Engineer: The target is UPF0125 protein AAY24_16245 from Sedimenticola thiotaurini, and the binder is an antibody Fv.

Target: MNDPSLIRIEVVYALRDQQQIKEIQVCRGATIEDGIRISGILDEFDGIDIETSKVGVYGSLRKLSDPVVEGDRIEIYRPVE

Starting Fv: VH: QVQLVQSGAEVKKPGSSVKVSCKASGGTFRRYNISWVRQAPGQGLEWMGGIVPRRGTTNYAQKFQGRVTITADESTSTAYMELSSLRSEDTAVYYCARIENFDEESDFWGQGTLVTVSS VL: DIQMTQSPSSLSASVGDRVTITCRASQSDDYIVNWYQQKPGKAPKLLIYATDDLASGVPSRFSGSGSGTDFTLTISSLQPEDFATYYCQQDYNLILTFGQGTKVEIK

Where is the site?

Analyst: It centres on the target's Y58 to K63 loop and neighbouring strands. Numbering is sequential along each chain, and residues without a chain label are the target's. All structures and binding effects here are computed estimates, not measurements.

Engineer: What is your verdict on heavy-chain N101T + light-chain D30S + D91E: help, hindrance or neither?

Analyst: A predicted hindrance. In the parent, our best design so far, light-chain D91 hydrogen-bonds to S60, while the other two positions contribute little contact. Longer glutamate may fit poorly, but the mutant cannot be placed reliably.

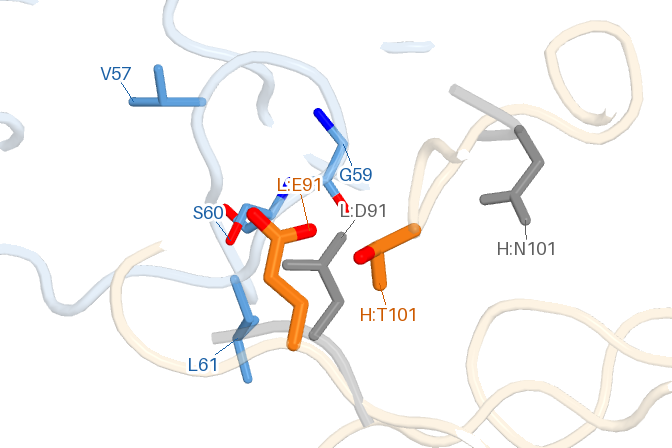
Light-chain D91E + heavy-chain N101T on the parent's pose near S60 and L61, with old side chains gray, new ones orange and target residues blue. Here and below, any dashes link polar atoms that lie close in one sampled model; the description keeps to bonds found in a majority of the models.

Engineer: Judge heavy-chain V52T + light-chain Y92F: does binding drop?

Analyst: Yes, predicted binding drops, and no dependable pose emerges. Threonine adds polarity where valine lies against Y58, and phenylalanine lacks tyrosine's hydroxyl for bonding to D66. Either could matter.

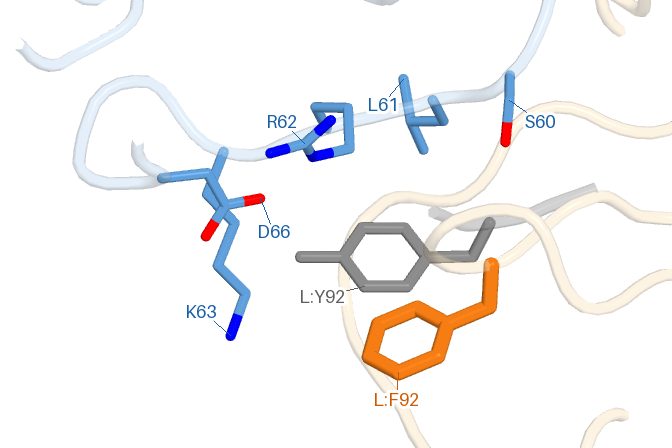
Light-chain Y92F on the parent's pose, near L61, R62 and D66.

Engineer: Is heavy-chain R31N + E105D + light-chain D30N stronger or weaker than the parent?

Analyst: Predicted to be about on par. The heavy-chain substitutions give up salt bridges to E10, R16 and R78, while heavy-chain N31 meets R73 and light-chain N30 meets K63. Those bridges seem replaceable, but the parent stays.

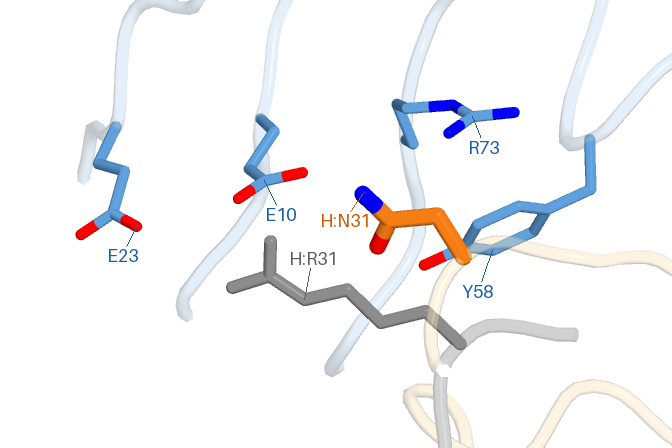
Heavy-chain R31N near E10, Y58 and R73.

Engineer: Does heavy-chain R55Y + light-chain I32L + L94F favour binding or disfavour it?

Analyst: The prediction favours it, making this the parent. Heavy-chain Y55 trades arginine's D72 salt bridge for packing against E70 and G71. Light-chain L32 reaches K54 and Y77 as well as L61, and light-chain F94 adds V57 while keeping its backbone bond to S60. Broader packing plausibly outweighs several lost polar contacts.

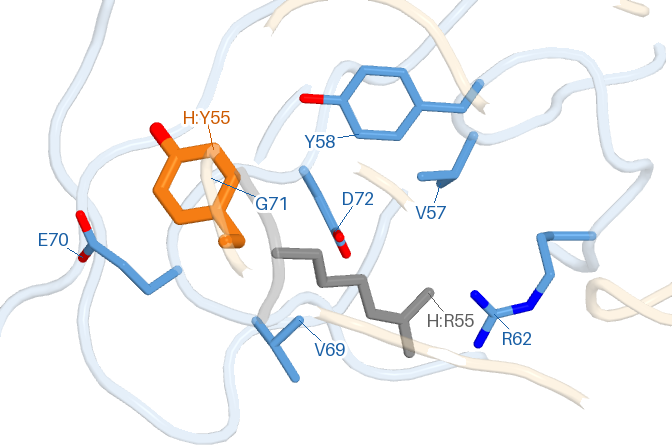
Heavy-chain R55Y near V69, E70, G71 and D72.

Engineer: Does heavy-chain I99M + light-chain Y92Q + F94Q help or hinder?

Analyst: It hinders modelled binding. Light-chain Q92 loses L61 and K63, light-chain Q94 leaves V57 and S60 for Y58, and the pose shifts. Heavy-chain position 99 makes no lasting contact either way, so losing the rings is the likelier cause.

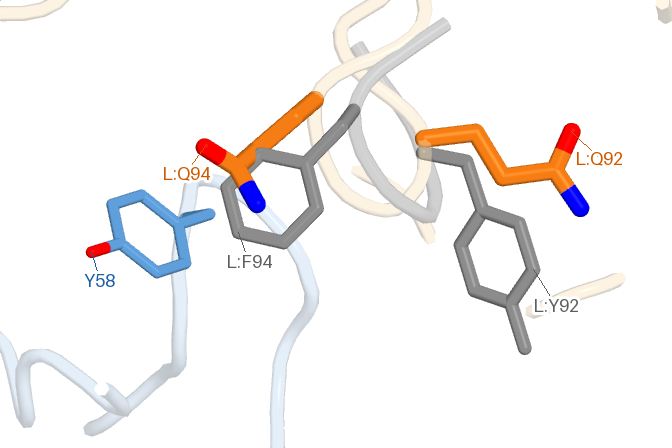
Light-chain Y92Q + F94Q near Y58, with the parent overlaid on the new pose.

Engineer: Does binding drop with heavy-chain R31N + light-chain D91E?

Analyst: Yes, it is predicted to. Heavy-chain N31 settles against Y58, which arginine only grazes. Light-chain E91 keeps S60, but its bond to L61 is no longer backbone to backbone. The extra methylene may disturb that close fit, although heavy-chain Y55 also loses its E70 and G71 packing.

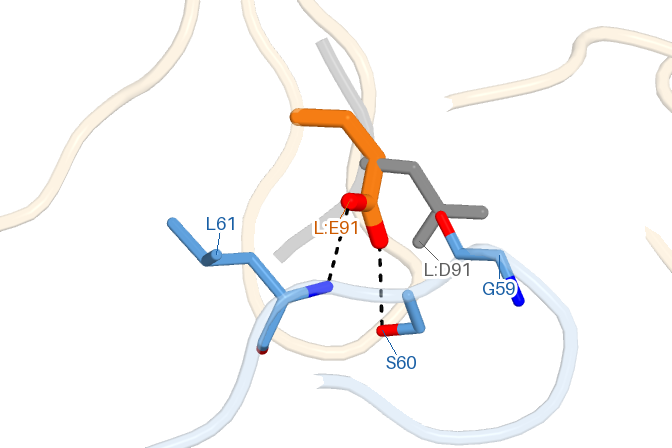
Light-chain D91E beside G59, S60 and L61.

Engineer: Is heavy-chain Y55F + E104T stronger or weaker?

Analyst: Neither, by prediction, so the parent stays. Phenylalanine still covers E70 and G71, suggesting the hydroxyl is dispensable in this pose. Threonine loses only glutamate's glancing contacts with L15, R16 and Q19.

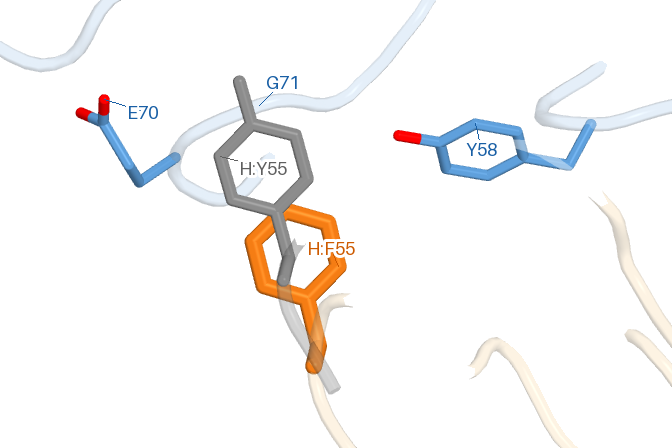
Heavy-chain Y55F near Y58, E70 and G71.

Engineer: Is light-chain L32R + D53S favoured or disfavoured?

Analyst: Heavily disfavoured in the prediction, with no trustworthy pose. Arginine brings positive charge where leucine nestles against K54, L61 and Y77, possibly repelling the lysine. Serine also cannot keep aspartate's salt bridges to R16 and R78.

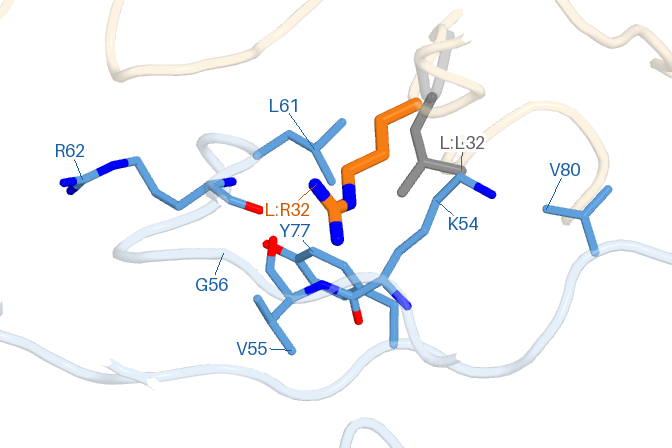
Light-chain L32R on the parent's pose, near K54, L61 and Y77.

Engineer: Your verdict on heavy-chain E104R + light-chain D29T + F94L?

Analyst: A computed hindrance. Arginine sits against the like-charged R16, threonine loses the K63 salt bridge, and leucine touches Y58 instead of V57 and S60. Each could contribute.

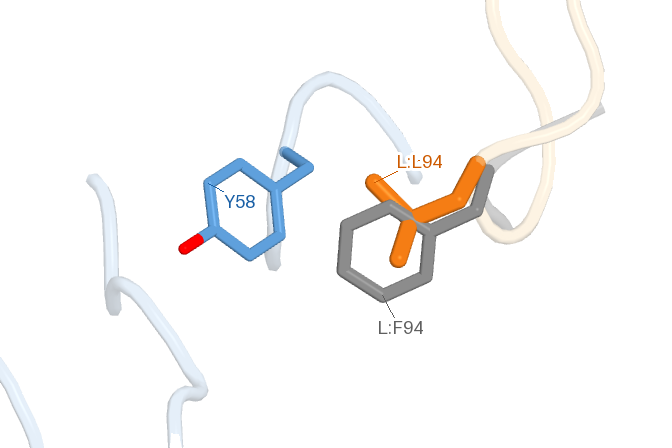
Light-chain F94L near Y58, with the parent overlaid on the new pose.

Engineer: Judge light-chain Y31I + Y92F + N93D: does binding drop?

Analyst: No, predicted binding climbs, and this becomes the parent. Aspartate turns a hydrogen bond with R62 into a salt bridge, despite nearby D66. Phenylalanine adds R62 to its L61 and K63 packing, while isoleucine remains peripheral. Complementing R62 may explain the gain. Light-chain Y92F also appears in an earlier setback, so context seems to matter.

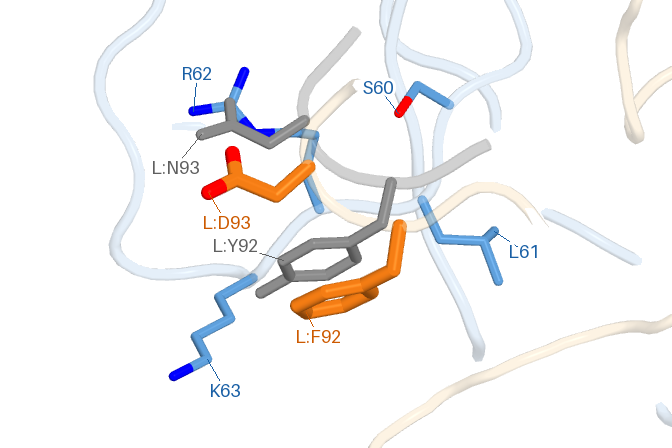
Light-chain Y92F + N93D beside S60, L61, R62 and K63.

Engineer: Is heavy-chain F102P + light-chain L32M + F94W stronger or weaker?

Analyst: Far weaker, as modelled, with no reliable placement. Proline removes an aromatic ring lying across V12, A14, E75 and Y77, and constrains the backbone. The light-chain substitutions also reshape packing around L61 and S60, so blame is uncertain.

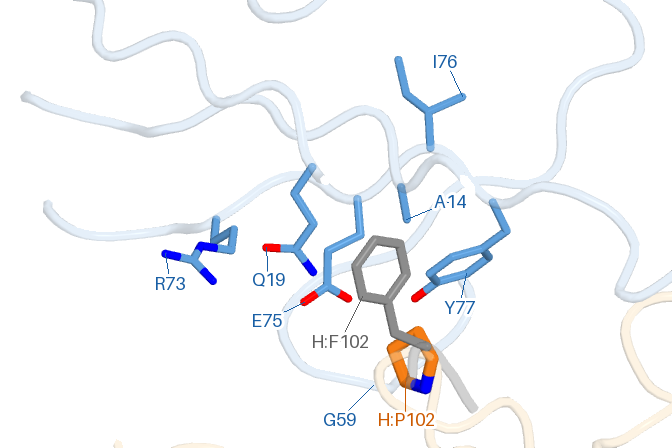
Heavy-chain F102P near A14, E75 and Y77.

Engineer: Does heavy-chain F102W + light-chain D93A + F94I favour binding or disfavour it?

Analyst: It strongly disfavours predicted binding, leaving the pose unresolved. Tryptophan may crowd the patch around A14, alanine forfeits the R62 salt bridge, and isoleucine removes the ring against S60 and R62.

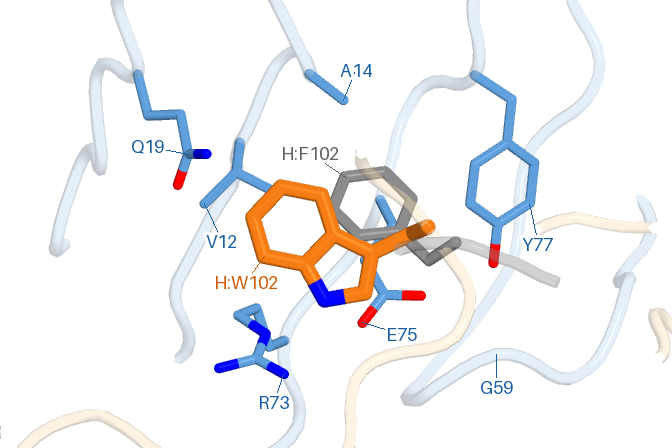
Heavy-chain F102W near V12, A14, E75 and Y77.

Engineer: Is heavy-chain R54V + light-chain D91H + F94L a help or a hindrance?

Analyst: A large predicted hindrance. Valine cannot reproduce arginine's hydrogen bond to Y58, histidine may be too bulky beside S60, and leucine offers less surface than phenylalanine. Without a credible pose, these explanations remain guesses.

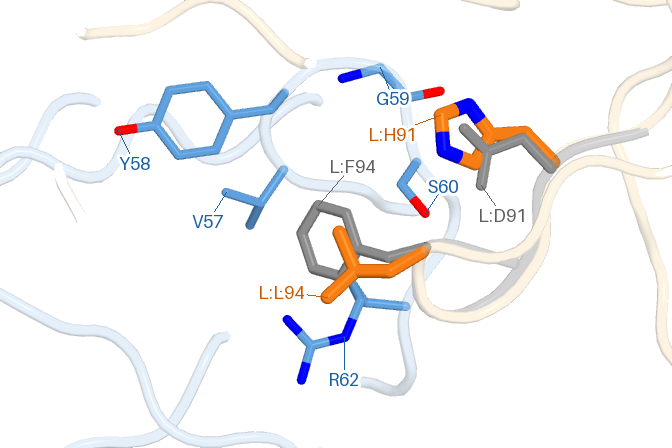
Light-chain D91H + F94L on the parent's pose, near Y58, S60 and R62.

Engineer: Does binding drop with light-chain D30N + D53G + D91N?

Analyst: Yes, computed binding drops. Light-chain N91 leaves S60 and L61 for Y58, light-chain N30 takes up a backbone bond to L61, and glycine loses R16 and R78. Altered alignment along the target loop may be the cost.

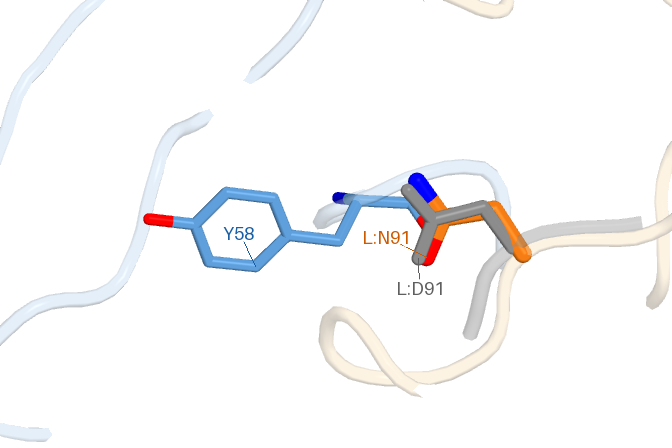
Light-chain D91N near Y58, with the parent overlaid on the new pose.

Engineer: Is heavy-chain N33Q + light-chain D53S stronger or weaker?

Analyst: Predicted weaker. Glutamine loses asparagine's hydrogen bond to the Y58 backbone, perhaps through excess length. Serine replaces the R16 and R78 salt bridges with a hydrogen bond to R78.

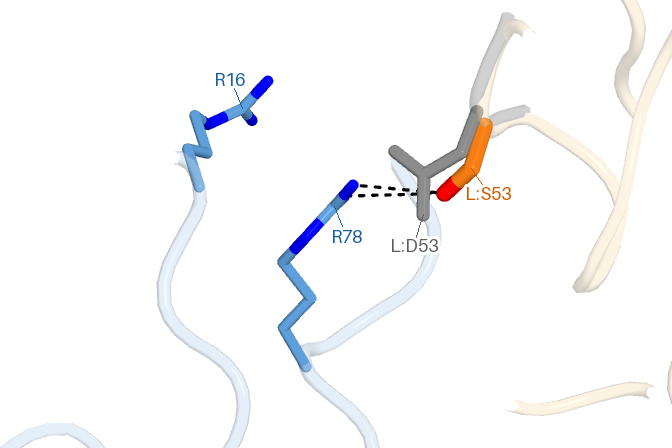
Light-chain D53S near R16 and R78.

Engineer: Is heavy-chain T58A + light-chain D53L favoured or disfavoured?

Analyst: Favoured in the prediction, and both carry forward. Leucine surrenders those same bridges and merely brushes R78, while heavy-chain position 58 has no stable contact before or after. Heavy-chain R31 gains a bond to the G71 backbone, but the contacts hardly explain the improvement. Earlier setbacks involving light-chain D53 may therefore owe more to the accompanying substitutions.

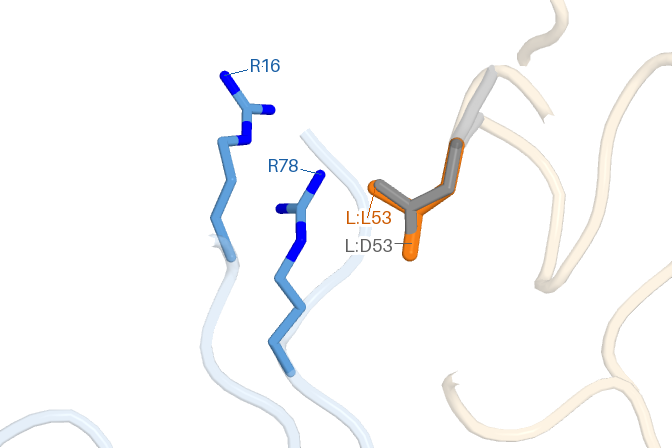
Light-chain D53L near R16 and R78.

Engineer: Which design is best overall?

Analyst: That last mutant, predicted to bind far better than the start, with a confident interface. It carries heavy-chain R55Y + T58A and light-chain Y31I + I32L + D53L + Y92F + N93D + L94F.

Final Fv: VH: QVQLVQSGAEVKKPGSSVKVSCKASGGTFRRYNISWVRQAPGQGLEWMGGIVPRYGTANYAQKFQGRVTITADESTSTAYMELSSLRSEDTAVYYCARIENFDEESDFWGQGTLVTVSS VL: DIQMTQSPSSLSASVGDRVTITCRASQSDDILVNWYQQKPGKAPKLLIYATDLLASGVPSRFSGSGSGTDFTLTISSLQPEDFATYYCQQDFDFILTFGQGTKVEIK

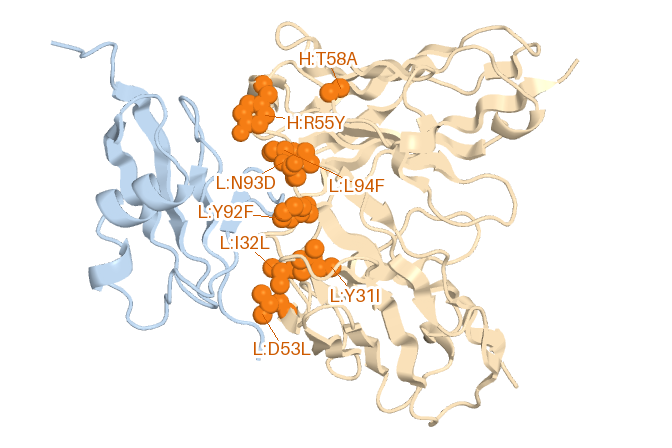
The final complex, target pale blue and binder pale orange, with side chains differing from the start as orange spheres.

Engineer: What does this target want from a binder?

Analyst: The predictions favour a close light-chain fit along the target's S60 to K63 stretch. That means short light-chain D91 at S60, acidic light-chain D93 at R62, aromatic rings at light-chain 92 and 94, and light-chain L32 against L61 and Y77. They also favour heavy-chain F102 across V12, A14 and Y77, heavy-chain N33 and V52 at Y58, and a ring at heavy-chain 55.

They discourage enlarging light-chain 91, putting positive charge at light-chain 32 or heavy-chain 104, and replacing heavy-chain F102 or light-chain F94. Salt bridges to R16 and R78 appear optional. Because every mutant combines substitutions, each single-position preference remains an inference.